# Varying a nanobody against a DUF2807 domain protein

A glutamate sits among the small and nonpolar side chains of a run of β-strands in the target, a DUF2807 domain-containing protein from a Chloroflexota bacterium. The starting nanobody surrounds it with an arginine, a phenylalanine and a methionine. All structures and binding outcomes here are computed predictions, not measurements.

Target sequence: MAGSLLHVLMLGGLLASSTAWGAPTALEPVVGSGNTISEERSVGAFTELHLATIGTVVLAQGPSPALVAEGEDNILPHLRTRVSDNRLTIDFEPGTYHLTRPLTLYVTVPEVTLLHLSGSGRLEAAELAAGSLEVGLSGSGAATIGRLSASALAVQISGSGAATLAGQTDRQEVTLTGSGQYRAGDLKSQRASVAVRGSGAARVWATDALDVTIIGSGAVEYGGGPNITRSITGSGRLVRVAGD

Starting nanobody: DVQLVESGGGLVQPGGSLRLSCAASGRYSSNGPRGWFRQAPGKEREFVVAIRFSGRTFDAVSLEGRFTISRDNAKNTVYLQINSLRPEDTAVYYCASMTDMFNDDFEDEEEYDYWGQGTLVTVSS

This is the structural model for those sequences.
């Protein structure tokens, strides 16, 4: 009666399959409708932004915080945009989501002190002014700031993502661990400190001082005429590039 | 590697104030969170306060705001201002730093990658 037992066990297995287990809805994906809508969301005050998912944040500075989410009408209800402890976090409710149209969040805030991308999403800002600014990529995403004006900038890229920053800052401190890219050849700084561990690459511009540490096979390119201090372990390279 | 050097400890009277300093040096980045811990005689080490590169601070709730941290990024130095000192504040105060700039587990000493040697604060009874 092995065939009958297998038949009963297959039916019993279907009955015992995750139907009562607390995650059956998490196994079914939400597939985007294809119908894009715009939705205003009320957000409290914050200076820190964490994009923990896919999609694009378009960030601008203005007099009060605002957020408009643009996405598929059956995807947006699962998108969370919460402010807690001075930080706007953008993520999804637990589940599997298959987007068929772009997800874009238009965010306005008076002051920015921290930008963190931990997923594969993108952040774009045409212009930002800050005192001290932290920028971090810990996933495969991308950040672009077209015209930064800052006193102090800290950048950490620990995955395979890329940051492209232009403008000016008094000083910058940059750490790459992994294979990511820091593209700041158009970001004028007085002082720069760059550490590359792994195979990533950085391009920076410094007028007064540049401190470089490379461990592994990565590369640092620099412009300007800074005083250089360097420590290179492995097959990495430090190269001066032409520039103004 | 980051090296942390505390200074400013000493003997103080109850109700007094003291300012501790923690200078960071080394070839690797020092832009992660910096924290202060303390260990009283016969007690386990406990979290006091931490600060991000941006200047945002995180306090242990039990310390009632008597501990103020600040950060000078140009000097790679953090300061701890201790006001209204009490005999129970007698401890060795340790500076610590995290490598991961976005680590939010400030109270967990195991999340800190580098530690100073400590500086002793004694509040007379």
């Amino acid at each position: 009666m092995a065939g009958s037992l297998l038949h009963v066990l297959m039916l019993g297995g279907l009955l015992a399959s995750s139907t009562a287990w607390g995650a059956p809805t998490a196994l079914e994906p939400v597939v985007g409708s294809g119908n894009t809508i715009s939705e205003e969301r009320s957000v409290g005050a914050f200076t820190e932004l964490h994009l923990a998912t896919i999609g694009t944040v378009v960030l601008a500075q203005g007099p009060s915080p605002a957020l408009v989410a643009e996405g598929e009408d059956n995807i947006l209800p699962h998108l969370r945009t919460r402010v807690s402890d001075n930080r706007l976090t953008i993520d999804f409710e637990p589940g599997t989501y298959h987007l068929t149209r772009p997800l874009t969040l238009y965010v306005t805030v008076p002051e920015v002190t921290l930008l963190h991308l931990s997923g594969s999403g993108r952040l774009e800002a045409a212009e930002l002014a800050a005192g001290s600014l932290e920028v971090g990529l810990s996933g495969s995403g991308a950040a672009t700031i077209g015209r930064l004006s800052a006193s102090a900038l800290a950048v950490q890229i620990s995955g395979s993502g890329a940051a492209t920053l232009a403008g000016q800052t008094d000083r910058q401190e940059v750490t790459l661990t992994g294979s990511g890219q820091y593209r700041a050849g158009d970001l004028k700084s007085q002082r720069a400190s760059v550490a590359v561990r792994g195979s990533g690459a950085a391009r920076v511009w410094a007028t007064d001082a540049l401190d470089v540490t490379i461990i592994g096979s990565g590369a640092v390119e620099y412009g300007g005429g800074p005083n250089i201090t360097r420590s290179i372990t492995g097959s990495g390279r430090l190269v001066r590039v032409a520039g103004d | 590697d980051v090296q942390l050097v505390e200074s400013g400890g000493g003997l103080v009277q109850p109700g007094g104030s003291l300012r501790l300093s923690c200078a960071a040096s080394g070839r690797y980045s020092s832009n992660g969170p910096r924290g202060w811990f303390r260990q009283a005689p016969g007690k386990e080490r406990e979290f006091v306060v931490a600060i991000r590169f941006s200047g945002r601070t995180f306090d242990a709730v039990s310390l009632e705001g008597r501990f103020t941290i600040s950060r000078d990024n140009a000097k790679n130095t953090v300061y701890l201002q201790i006001n209204s000192l009490r005999p129970e504040d007698t401890a060795v105060y340790y500076c610590a730093s995290m490598t991961d700039m976005f680590n939010d587990d400030f109270e967990d000493e195991e999340e800190y990658d580098y530690w100073g040697q400590g500086t002793l604060v004694t509040v007379s009874s």

That glutamate is target E134. Each candidate below is built from the incumbent, the best design so far, and compared with it.

## F102A

Should F102A be adopted, the target is predicted to be held far more weakly. F102, in the binder's CDR3, rests against target L114, H116, V135 and G136. With alanine, no reliable bound arrangement emerges, plausibly because a methyl group cannot cover the patch beneath the ring. The starting design remains the incumbent.

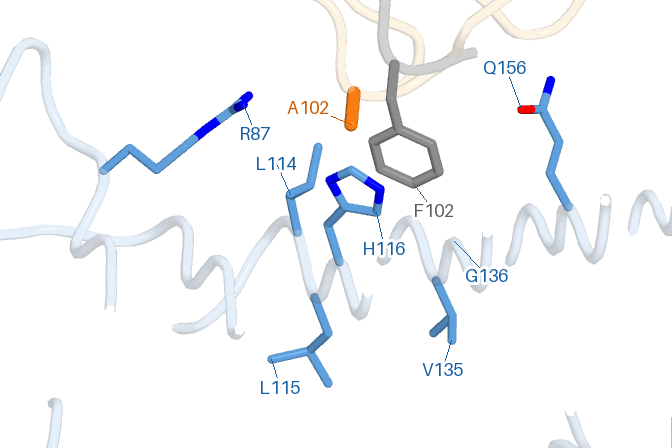
F102A beside target L114, H116, V135 and G136, with the old side chain gray, the new one orange and target residues blue. Throughout, dashed lines are the polar contacts of just the one model drawn; a bond that most other predictions lack is treated as absent in the text.

## F53M

F53M in the binder is expected to lower affinity sharply. F53, in CDR2, lies across target E134, A152, L153 and A154. Methionine is hydrophobic too, but this candidate cannot be placed with confidence, suggesting that a flexible chain is a poor substitute for a flat ring here.

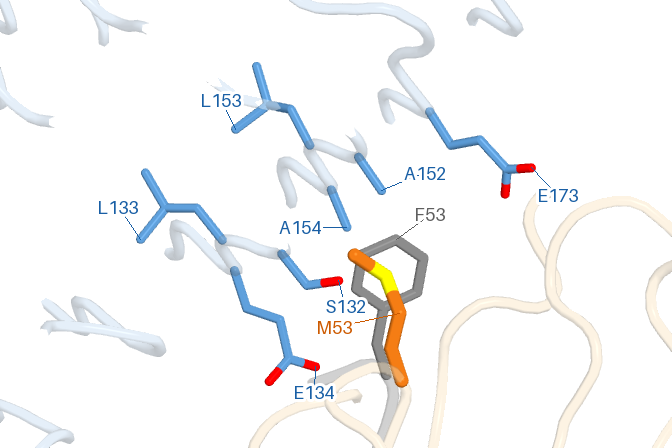
F53M beside target E134, A152, L153 and A154.

## N31D/R52P/F102L

Predicted binding, given N31D/R52P/F102L, drops steeply. In the incumbent, N31 touches target A154 and E173, R52 forms a salt bridge with target E134, and F102 covers the patch around target H116.

The candidate has no dependable pose. Aspartate could repel target E173, proline cannot keep the salt bridge, and leucine offers less surface than phenylalanine, but their effects cannot be separated.

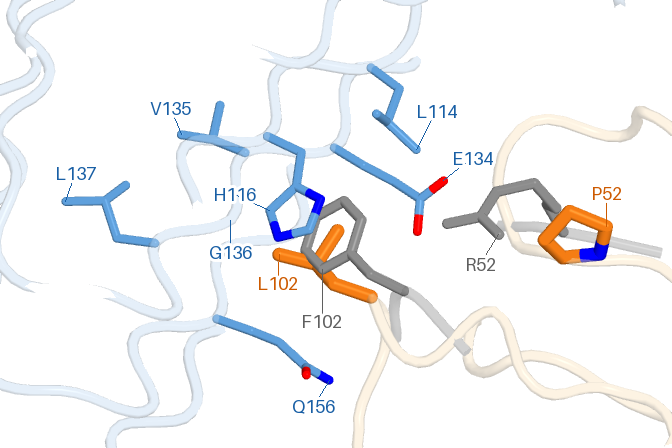
F102L and R52P with target L114, H116, E134 and G136.

## N31K

Should N31K be adopted, the modelled hold on the target tightens. Lysine keeps this CDR1 position's contacts with target A154 and E173 and adds a hydrogen bond to target T175. Elsewhere, binder D100 and F102 gain contacts with target Q156, while binder N73 and T99 lose backbone hydrogen bonds.

A positive charge may suit the nearby glutamate, although the gain could also come from removing asparagine or from these wider shifts. N31K is carried forward.

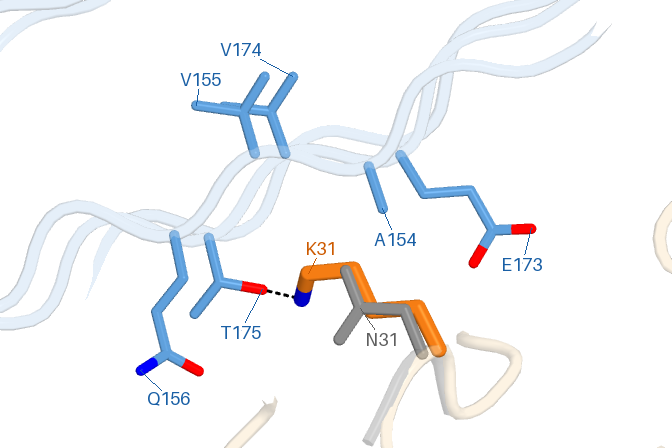
N31K beside target A154, E173 and T175.

## M101F

M101F in the binder is expected to weaken binding greatly. M101, in CDR3, nestles against target E134, A154, V155 and Q156, and its backbone hydrogen-bonds to that glutamine. The phenylalanine version finds no convincing placement, perhaps because a rigid ring cannot follow the contour that methionine does.

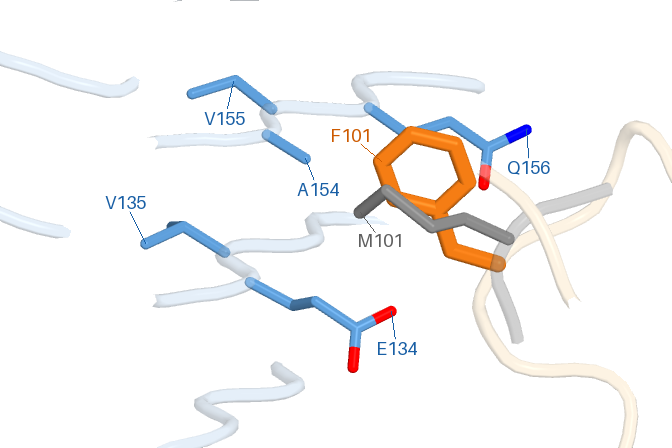
M101F among target E134, A154, V155 and Q156.

## D104E

Computed binding, given D104E, rises. Either acid at this CDR3 position forms a salt bridge with target R87. Elsewhere, binder R27 and R52 settle against target T213 and E134 respectively, while binder F102 loses contact with target Q156.

Glutamate's extra methylene may let the charges pair more comfortably, though the contacts do not establish this. D104E joins N31K in the incumbent.

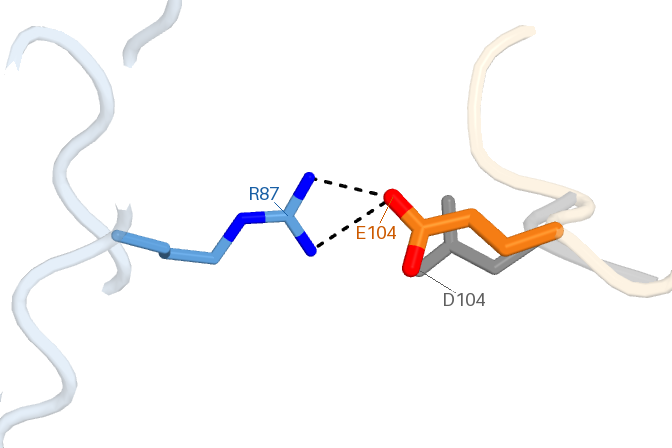
D104E opposite target R87.

## K31G

Should K31G be adopted, the target is predicted to be held about as tightly. Glycine gives up the hydrogen bond to target T175 and only grazes target E134, A154 and E173.

Lysine's contacts therefore seem dispensable. Glycine may compensate through backbone freedom, or the earlier gain may have come from losing asparagine. The incumbent keeps K31.

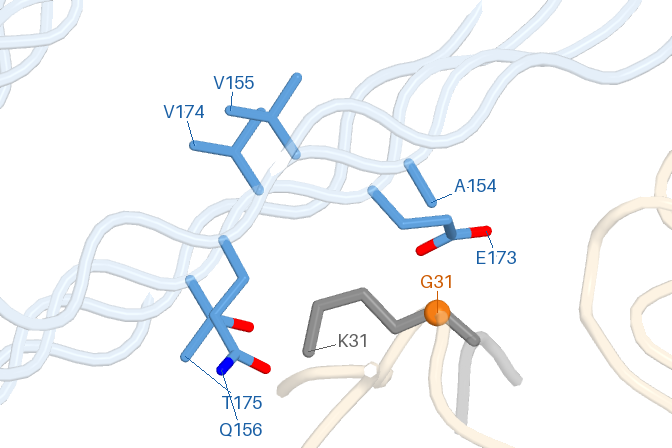
K31G beside target A154, E173 and T175.

## Y28T

Y28T in the binder is expected to leave affinity roughly intact. Y28, in CDR1, leans on target A195 and R197, whereas the smaller threonine merely brushes the arginine. This aromatic contact apparently contributes little, and the incumbent is unchanged.

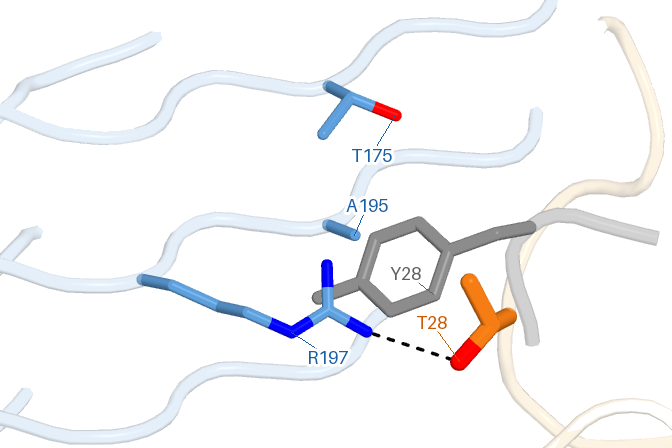
Y28T near target T175, A195 and R197.

## Y28T/S30W/T99V

Modelled binding, given Y28T/S30W/T99V, rises. T28 makes no lasting contact in place of tyrosine's with target A195 and R197. Binder positions 30 and 99 only skim target E173 and Q156 respectively, both before and after, so direct contacts do not explain the result.

Elsewhere, binder R27 gains a salt bridge with target D211 and a hydrogen bond to the backbone of target V212, and binder S54 meets target T113. The loops may sit differently, but no single replacement can take the credit. All three are carried forward.

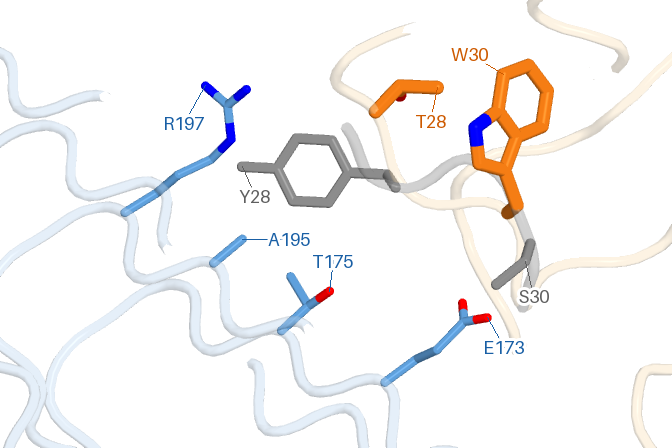
Y28T and S30W near target E173, T175, A195 and R197.

## S29F

Should S29F be adopted, the predicted grip on the target weakens. In CDR1, serine's faint contact with target T175 gives way to an equally faint one with target R197. Binder K31 also loses its packing against target Q156, as does binder S54 against target T113. The ring may disturb the fit without finding a surface of its own, and S29 stays.

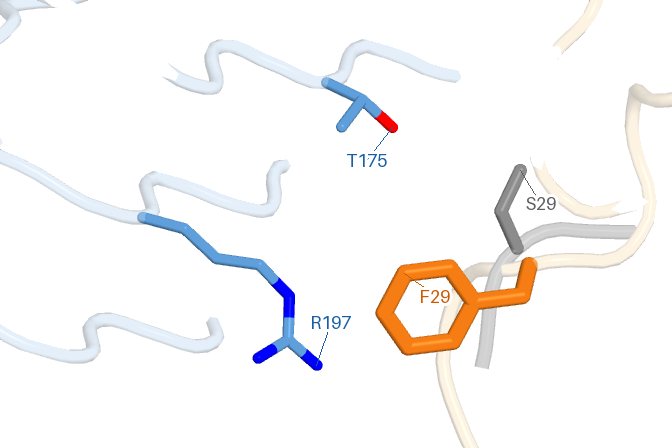
S29F near target T175 and R197.

## R56D

R56D in the binder is expected to cut affinity severely. Although close to target R87, this CDR2 arginine forms salt bridges with target E48 and D85 and hydrogen-bonds to the latter's backbone. Aspartate loses these links and puts a negative charge beside target E48.

Binder R52 also switches its salt bridge from target E134 to E48, so reversing one charge appears to upset a wider network. R56 is retained.

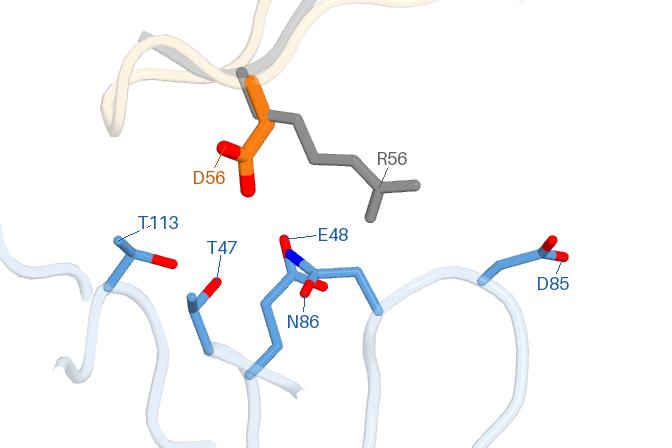
R56D beside target E48, D85 and N86.

## F53L

Predicted binding, given F53L, falls far below the incumbent's. Binder F53 now spans target S132, E134, A152, L153 and A154, while the leucine version yields no trustworthy complex. As with methionine, hydrophobicity without the ring's shape seems insufficient.

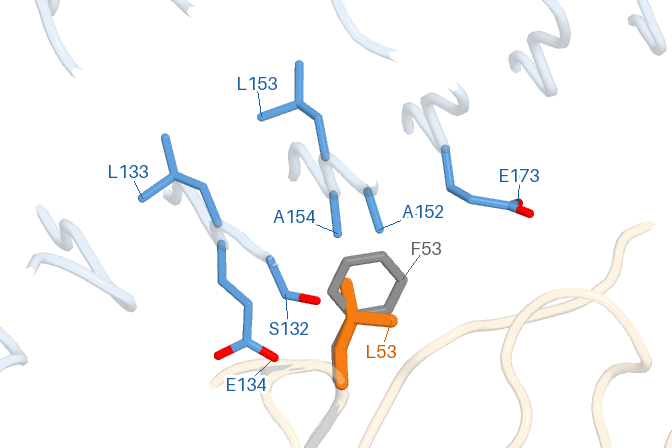
F53L beside target S132, E134, A152 and A154.

## F53Y

Should F53Y be adopted, the target is expected to be held much more weakly. Tyrosine still covers target E134, A152, L153 and A154, but no longer S132. Binder R27 loses its hydrogen bond to target T213, and binder S54 and F102 lose contact with target T113 and Q156 respectively.

Accommodating the hydroxyl may nudge the whole binder out of position. The incumbent keeps F53.

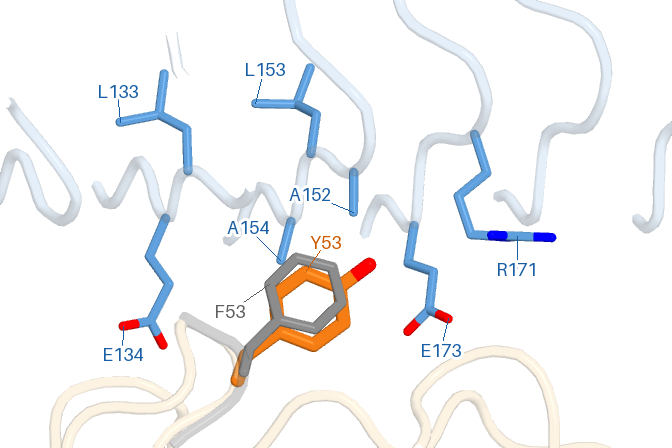
F53Y beside target E134, A152, L153 and A154.

## S29Y/K31N/R56T

S29Y/K31N/R56T in the binder is expected to lower affinity greatly. Y29 reaches target A195 and hydrogen-bonds to target R197, but N31 lacks lysine's contacts with target Q156 and T175. T56 offers a hydrogen bond to target E48 in place of arginine's salt bridges.

Losing those bridges is a plausible cause, consistent with R56D, though this candidate does not isolate it. None of these replacements is kept.

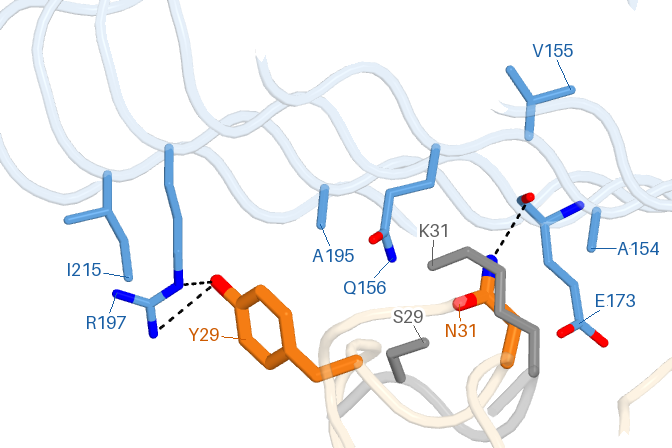
K31N and S29Y with target A154, E173, A195 and R197.

## The final design: Y28T/S30W/N31K/T99V/D104E

The best design overall carries these five replacements. It is predicted to bind far better than the starting nanobody, with a confidently modelled interface.

Final sequence: DVQLVESGGGLVQPGGSLRLSCAASGRTSWKGPRGWFRQAPGKEREFVVAIRFSGRTFDAVSLEGRFTISRDNAKNTVYLQINSLRPEDTAVYYCASMVDMFNEDFEDEEEYDYWGQGTLVTVSS

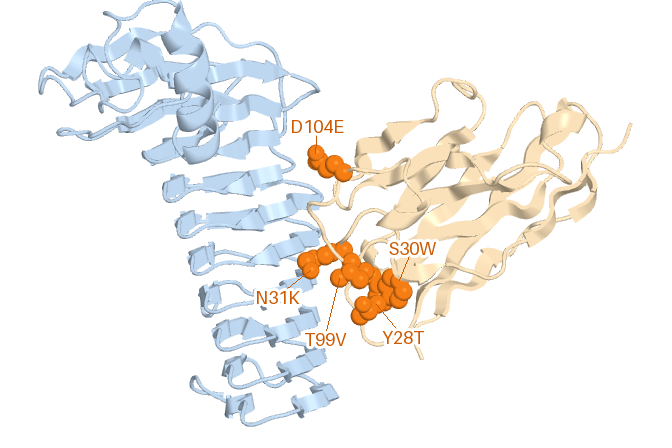
The final complex, with the target pale blue, the binder pale orange and the side chains of Y28T/S30W/N31K/T99V/D104E as orange spheres.

## What this target wants from a binder

The predictions favor a closely fitted hydrophobic center on the target's strands. Binder F53 lies over target E134 and A152 to A154, flexible M101 reaches target Q156, and F102 covers target H116 and G136. Position 53 appears to need an unsubstituted ring, since methionine, leucine and tyrosine all fare much worse.

Around that center, they favor complementary charges: binder R56 with target E48 and D85, and glutamate over aspartate at binder position 104, facing target R87. Binder R52 and R27 pair with target E134 and D211 respectively, though neither is varied alone.

CDR1 allows more freedom, accepting lysine or glycine at 31 and tyrosine or threonine at 28, while binder W30 and V99 are supported only together with T28. In the binder, the predictions argue against shrinking F102 to alanine, putting phenylalanine at 101 or 29, and reversing the charge at 56.